Biochemist: How does a nanobody grip a patch where exposed backbone and hydrophobic side chains lie among charged groups? That is the problem posed by this Mth938-like domain-containing protein from Alphaproteobacteria. Each chain is numbered sequentially, without antibody numbering.

Target: MALDRSSPHLPRPALIDAYGDGGFRLGDLSHRGSIACLPDGVWAVPAATPDGIGEEVVALVLGSDPPVEILLIGTGLTPWTVPEALRTRLRENGIVVEAMTTGAAVRTWNMLLAERRRVGAVLIAVP

Starting nanobody: EVQLVESGGGVVQPGGSLRLSCAASGFTLSTNAMYWYRQAAGIERELIASIDSDGATTYVDSVKGRFTISRDNSENTMYLQMNSLRAEDTGLYYCAKAKNWEYLGLVPARLMDYWGQGTLVTVSS

Predicted starting complex, target first:
Amino acid sequence: MALDRSSPHLPRPALIDAYGDGGFRLGDLSHRGSIACLPDGVWAVPAATPDGIGEEVVALVLGSDPPVEILLIGTGLTPWTVPEALRTRLRENGIVVEAMTTGAAVRTWNMLLAERRRVGAVLIAVP
Amino acid sequence: EVQLVESGGGVVQPGGSLRLSCAASGFTLSTNAMYWYRQAAGIERELIASIDSDGATTYVDSVKGRFTISRDNSENTMYLQMNSLRAEDTGLYYCAKAKNWEYLGLVPARLMDYWGQGTLVTVSS
Repeated sequence: MALDRSSPHLPRPALIDAYGDGGFRLGDLSHRGSIACLPDGVWAVPAATPDGIGEEVVALVLGSDPPVEILLIGTGLTPWTVPEALRTRLRENGIVVEAMTTGAAVRTWNMLLAERRRVGAVLIAVP
Repeated sequence: EVQLVESGGGVVQPGGSLRLSCAASGFTLSTNAMYWYRQAAGIERELIASIDSDGATTYVDSVKGRFTISRDNSENTMYLQMNSLRAEDTGLYYCAKAKNWEYLGLVPARLMDYWGQGTLVTVSS
């Protein structure tokens, strides 16, 4: 499924209130599946594992305005190493990437967003 | 069937300590967020501490520095170590879990799906 930047789940960034049950809660809204949280919105991400983070997701991140400076990858429940090609691609665009469990990424996203940092997060849903 | 059983309550003097236990069955405690609530007379149950599935802990200001939440995964049990107890700590203490969600922040009791029966803590001279 192609990602459409013009069709966000939310047209603005939001704190995450809960995660689990295959999705996320953001205020009054629930989203089933993985999401990308960016400085300019929240999108559905068609990836069930971090290996499913493809070029469409990367393009979404790189197209954010304001630009992302820190990208969190919430990998689900198990460790995952950011592939070197992806890390290099993001660094060339001024983005430092950090991988962590989805729960850790949700907490870090909320903290950095509250501090008004230019943070993005790609969060793989957990059961 | 999910079950939560609190124990360890009792009567203590101000400044004393108690250690509460929450024994869990029907799920793996270490992969779920768990919550401690307190209910004083005439008040709704209030969150006092939580531990998430990654082991990160949260405390409300009134207990921070005095209470410590922990867990023992081999016993499937969560604990609340309560030090420097005060009269206002008197109440029923409950452990709780939401069915499928890990909630963040100040979590109202109505969002919890499973509760123990509570264990009474009385702080009096």

Structural biologist: All the structures and binding outcomes here are computed predictions, not measurements. Initially, the binder's CDR3 loop lies along target residues D17 to R25, while its CDR2 loop meets the target helix carrying R107.

Biochemist: Would W101G in the binder be a gain or a loss for binding?

Structural biologist: A large predicted loss. In CDR3, W101 rests against the target's A18, Y19, G20, D21, G23, F24 and R25, spanning two strands and their connecting loop. Glycine leaves no reliable binding pose, probably because that broad ring surface is gone.

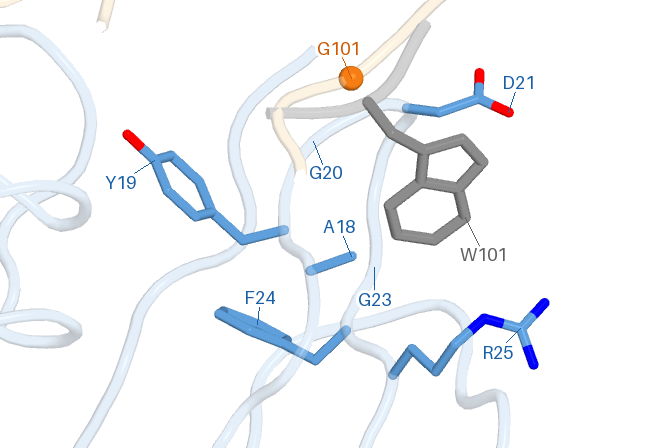
W101G near target Y19, D21 and R25, with the old side chain gray, the new residue orange and target residues blue. Only one of the repeated predictions is pictured each time, with dashes for its possible hydrogen bonds; the text follows the consensus of the predictions, so the two can differ.

Biochemist: Would the starting nanobody bind better or worse after E102W?

Structural biologist: Far better, by prediction. This CDR3 position keeps its backbone hydrogen bond to target Y19 and trades a side-chain bond for added packing against target G20 and V126. Binder D52 also gains a hydrogen bond to Y19. These gains seem to outweigh binder D54's lost bonds to target T101 and A104. This becomes the parent sequence, on which further changes are made.

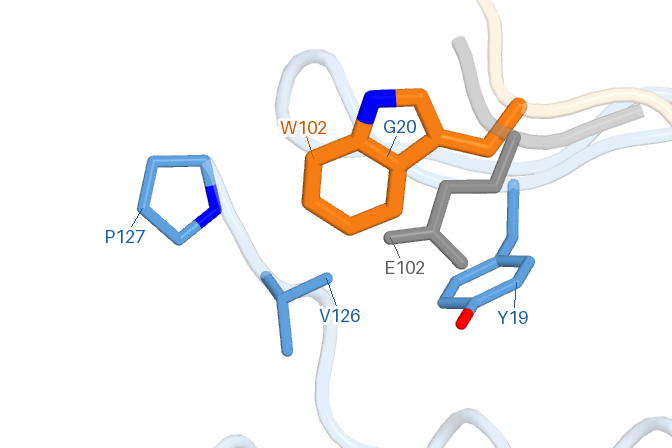
E102W beside target Y19, G20 and V126.

Biochemist: Is binding lower or higher after D54E, W102N and Y103L?

Structural biologist: Much lower, as modelled. Binder residue 54 swaps its salt bridge with target R107 for a hydrogen bond to target T101. In CDR3, N102 loses the packing against target G20 and V126, and L103 only grazes target A18. Any of these could contribute.

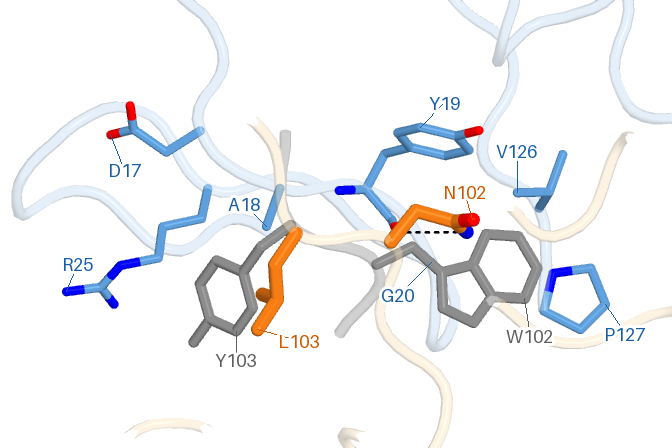
W102N and Y103L near target A18, Y19 and V126.

Biochemist: Would D52T, S53R and A56V, all in CDR2, be a gain or a loss?

Structural biologist: A large computed loss, with no dependable pose. In the parent sequence, D52 pairs with target R107 and A56 lies against it. Removing an acid while adding an arginine nearby may spoil the charge match, though this round cannot separate the changes.

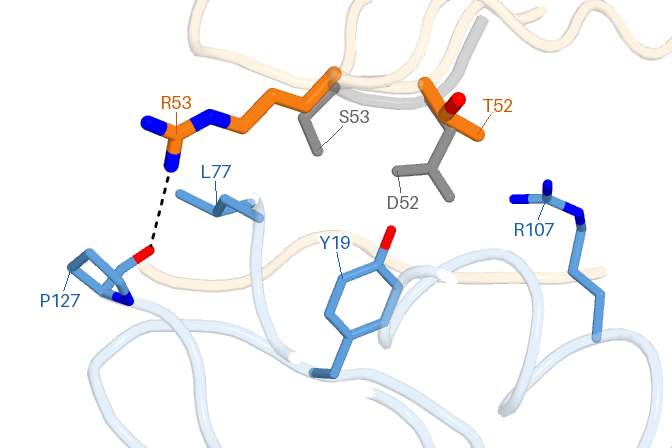
D52T and S53R near target Y19, L77 and R107.

Biochemist: Would it bind better or worse with D52M, D54E and Y103R?

Structural biologist: Far worse is the prediction. Methionine cannot replace D52's salt bridge to target R107, glutamate lengthens the other CDR2 acid, and arginine puts a charge where Y103 meets target A18. The placement is too uncertain to describe new contacts.

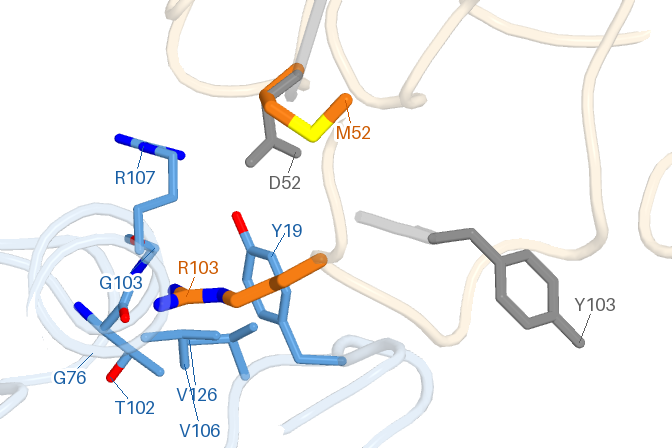
Y103R and D52M laid onto the parent sequence's pose, with target Y19, V106 and R107.

Biochemist: Is binding lower or higher after W102H, Y103F and L111E in CDR3?

Structural biologist: Higher, in the model. H102 gives up packing against target G20 and V126 but adds a hydrogen bond to target Y19, while F103 still rests on target A18. E111 forms a salt bridge with target R25, where leucine has no steady contact, and binder N100 gains a hydrogen bond to target D21. The new polar pairings plausibly help, but the credit is shared. All three changes enter the parent sequence.

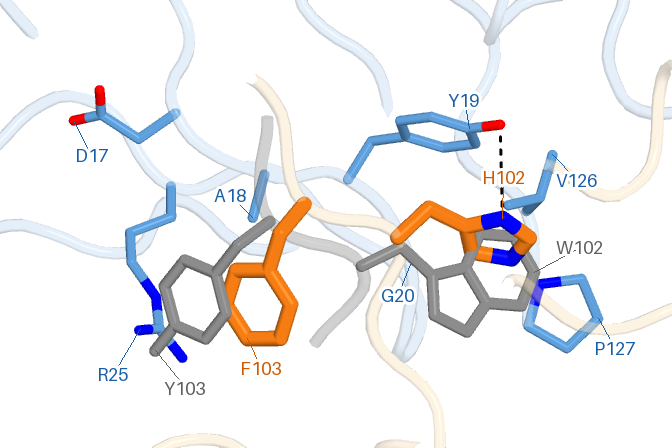
W102H and Y103F near target A18, Y19 and R25.

Biochemist: Would D54Y alone be a gain or a loss?

Structural biologist: A large loss is expected. Tyrosine reaches target A104 but gives up the salt bridge with target R107, and binder D52 and H102 lose their side-chain hydrogen bonds to target Y19. Packing seems a poor substitute for charge here.

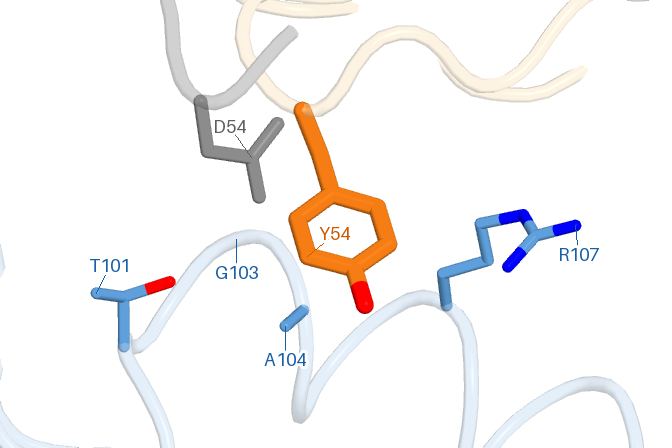
D54Y beside target T101, A104 and R107.

Biochemist: Would the nanobody bind better or worse after L104F?

Structural biologist: Far worse, the prediction says. Both CDR3 residues bond to the backbone of target D17 and contact V106 and R107 on the target helix. With phenylalanine, however, binder D52 and H102 lose their side-chain bonds to target Y19. The larger ring, which touches Y19, may disturb that arrangement.

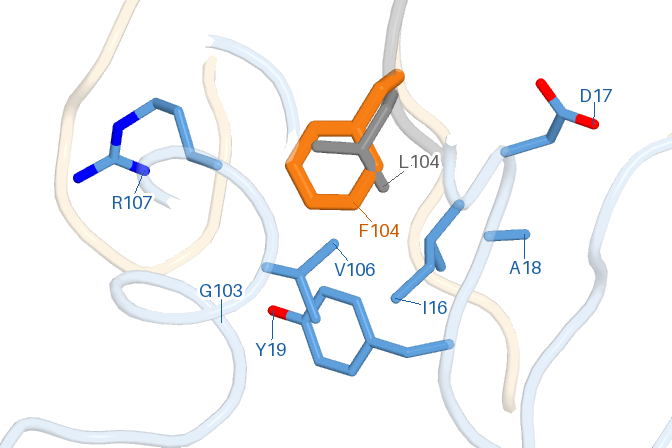
L104F among target D17, Y19, V106 and R107.

Biochemist: Is binding lower or higher with D54K, W101K and H102V?

Structural biologist: Computed binding is much lower, and no convincing pose emerges. The changes reverse a charge facing target R107, remove the broad tryptophan ring, and take away histidine's hydrogen bond to target Y19. Each is a plausible cause.

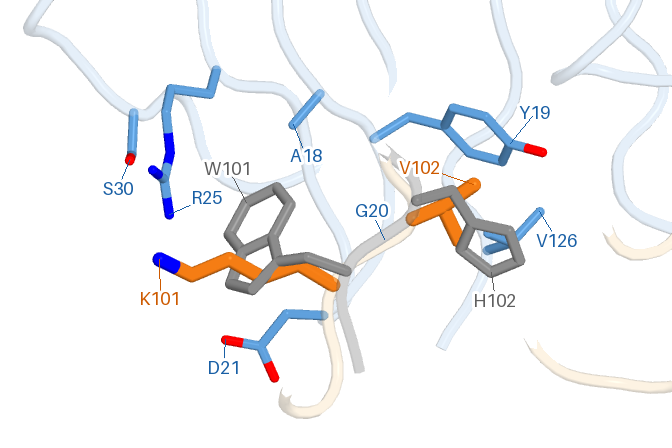
W101K and H102V laid onto the parent sequence's pose, with target Y19, D21 and R25.

Biochemist: Would H102N, L104P and R110K amount to a gain or a loss?

Structural biologist: A predicted loss. Proline still touches target V106 and R107, but it has no amide hydrogen, and the backbone bond to target D17 disappears. N102 keeps the backbone pairing with target Y19, and binder position 110 has no steady contact either way. Binder N100 also loses its hydrogen bond to target D21, so the missing backbone bond may be only part of the cost.

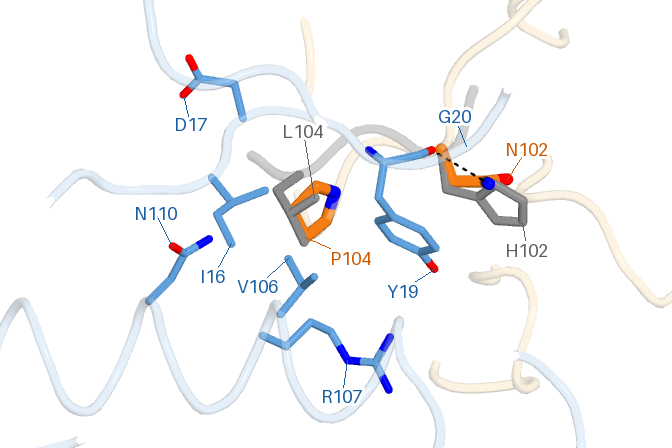
L104P and H102N near target D17, Y19 and V106.

Biochemist: Would the current parent sequence bind better or worse after W101G?

Structural biologist: Far worse again, as modelled. Tryptophan's spread from target A18 to R25 shrinks to a glancing touch on Y19, and binder N100 and H102 lose hydrogen bonds. The ring may therefore also position its neighbours.

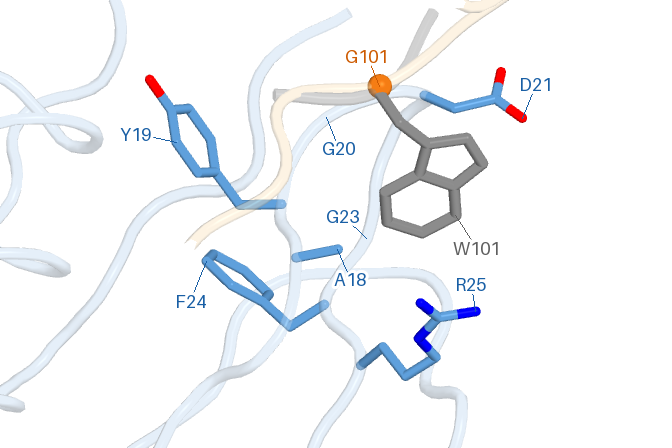
W101G beside target A18, Y19, D21 and F24.

Biochemist: Is binding lower or higher after D52F, D54W and L104Y?

Structural biologist: Much lower by prediction, without a trustworthy pose. Both acids that pair with target R107 are gone, and a larger ring replaces the leucine beside target V106. Lost charge pairing and crowding are both possible.

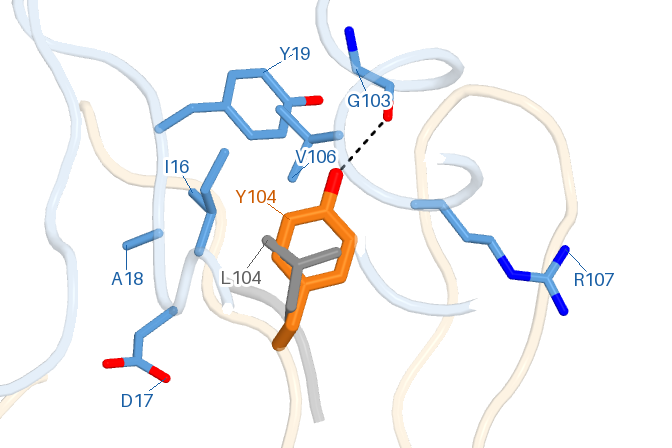
L104Y among target D17, Y19, V106 and R107.

Biochemist: Would D52Y by itself be a gain or a loss?

Structural biologist: A large modelled loss. Tyrosine leans against target R107, but aspartate's salt bridge to it and hydrogen bond to target Y19 are lost. Binder H102 loses its side-chain bond to Y19 too. This suggests that a small acid linking both target residues suits the position.

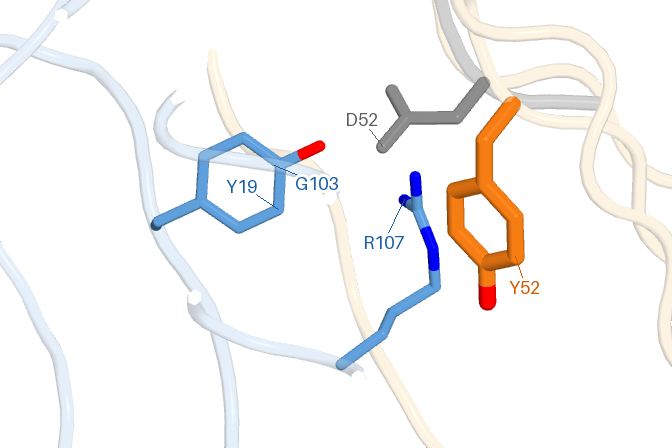
D52Y beside target Y19, G103 and R107.

Biochemist: Would binding be better or worse with S53E, A98P and F103Y?

Structural biologist: It is predicted to be far worse. Where serine only brushes target Y19, E53 bonds to it and pairs with target R107. Yet binder D52 loses its bond to Y19, and binder N100 its bond to target D21. Y103 still meets target A18. P98 makes no steady contact but might reshape CDR3. The contacts do not settle the cause.

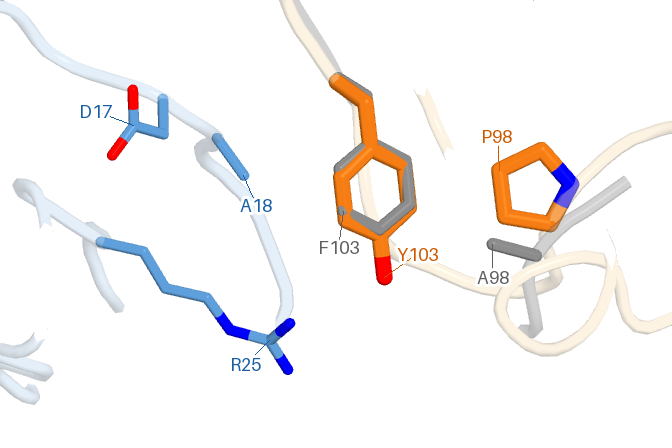
F103Y and A98P with target D17, A18 and R25.

Biochemist: Is binding lower or higher after T57I, L104I and L106I?

Structural biologist: Higher, as computed. I104 keeps the backbone bond to target D17 and the packing against target V106 and R107, and touches Y19 in place of A18. Binder positions 57 in CDR2 and 106 in CDR3 have no steady target contact before or after, so the contacts do not clearly explain the gain. All three changes join the parent sequence.

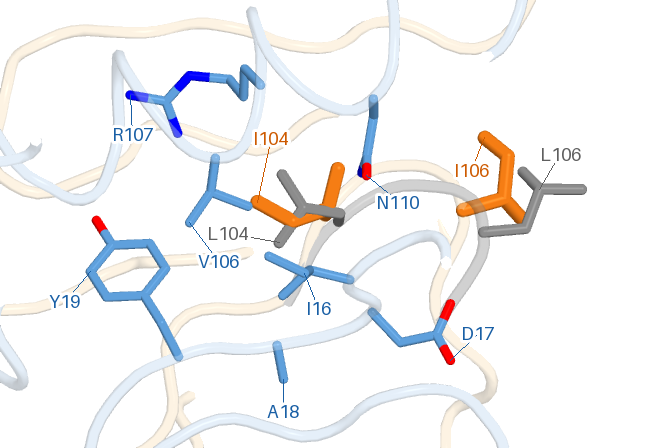
L104I and L106I with target D17, Y19, V106 and R107.

Biochemist: Would S53M, F103N and I104Q be a gain or a loss?

Structural biologist: A large predicted loss. M53 settles against target Y19, N103 trades packing on target A18 and R25 for a hydrogen bond to R25, and Q104 loses contact with target R107. Binder N100 and W101 also lose interactions with target D21. Polar side chains may fit poorly at binder positions 103 and 104, though neither change is isolated.

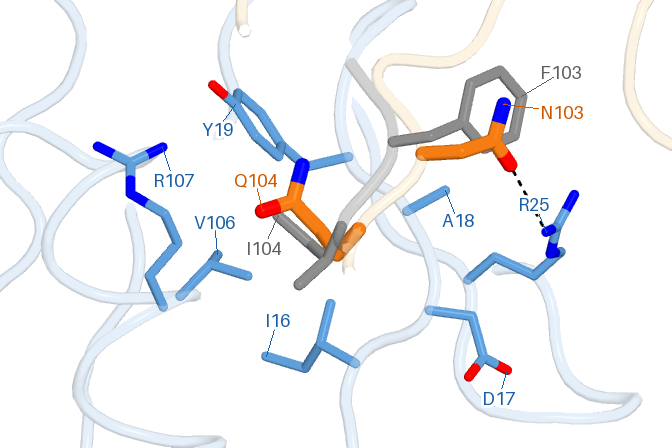
I104Q and F103N near target A18, R25, V106 and R107.

Biochemist: Which design comes out best overall?

Structural biologist: The one carrying T57I, E102H, Y103F, L104I, L106I and L111E relative to the start. It is predicted to bind far better than the starting nanobody, with a confidently modelled interface.

Its sequence: EVQLVESGGGVVQPGGSLRLSCAASGFTLSTNAMYWYRQAAGIERELIASIDSDGAITYVDSVKGRFTISRDNSENTMYLQMNSLRAEDTGLYYCAKAKNWHFIGIVPAREMDYWGQGTLVTVSS

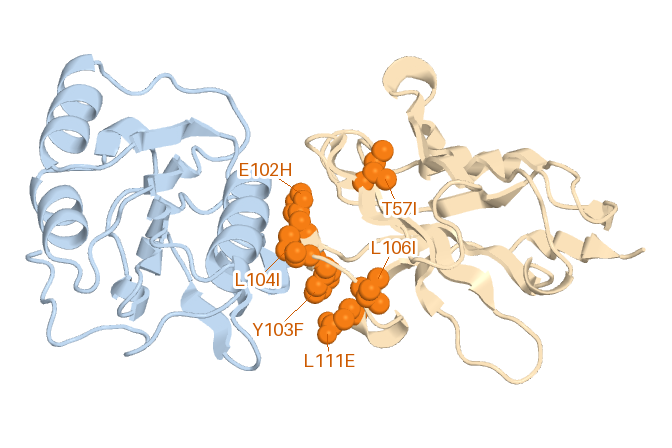
The whole final complex, with the target pale blue, the binder pale orange and side chains that differ from the start as orange spheres.

Biochemist: What does this target want from a binder?

Structural biologist: The predictions favor short acids at binder positions 52 and 54, facing target R107, and tryptophan at binder position 101, spread over the target's strands and loop. They also favor a CDR3 backbone that pairs with target Y19 and D17 through binder residues 102 and 104. Tryptophan or histidine suits 102, and leucine or isoleucine suits 104. The best design also has phenylalanine at 103 against target A18 and glutamate at 111 against target R25, though their support comes only from combined changes.

The predictions argue against replacing the CDR2 acids with aromatics, stripping the ring from binder position 101, or enlarging 104 to an aromatic. Proline and glutamine at 104 also look unfavorable, with less certainty. A new contact appears worthwhile mainly when the network around target Y19 and R107 survives it.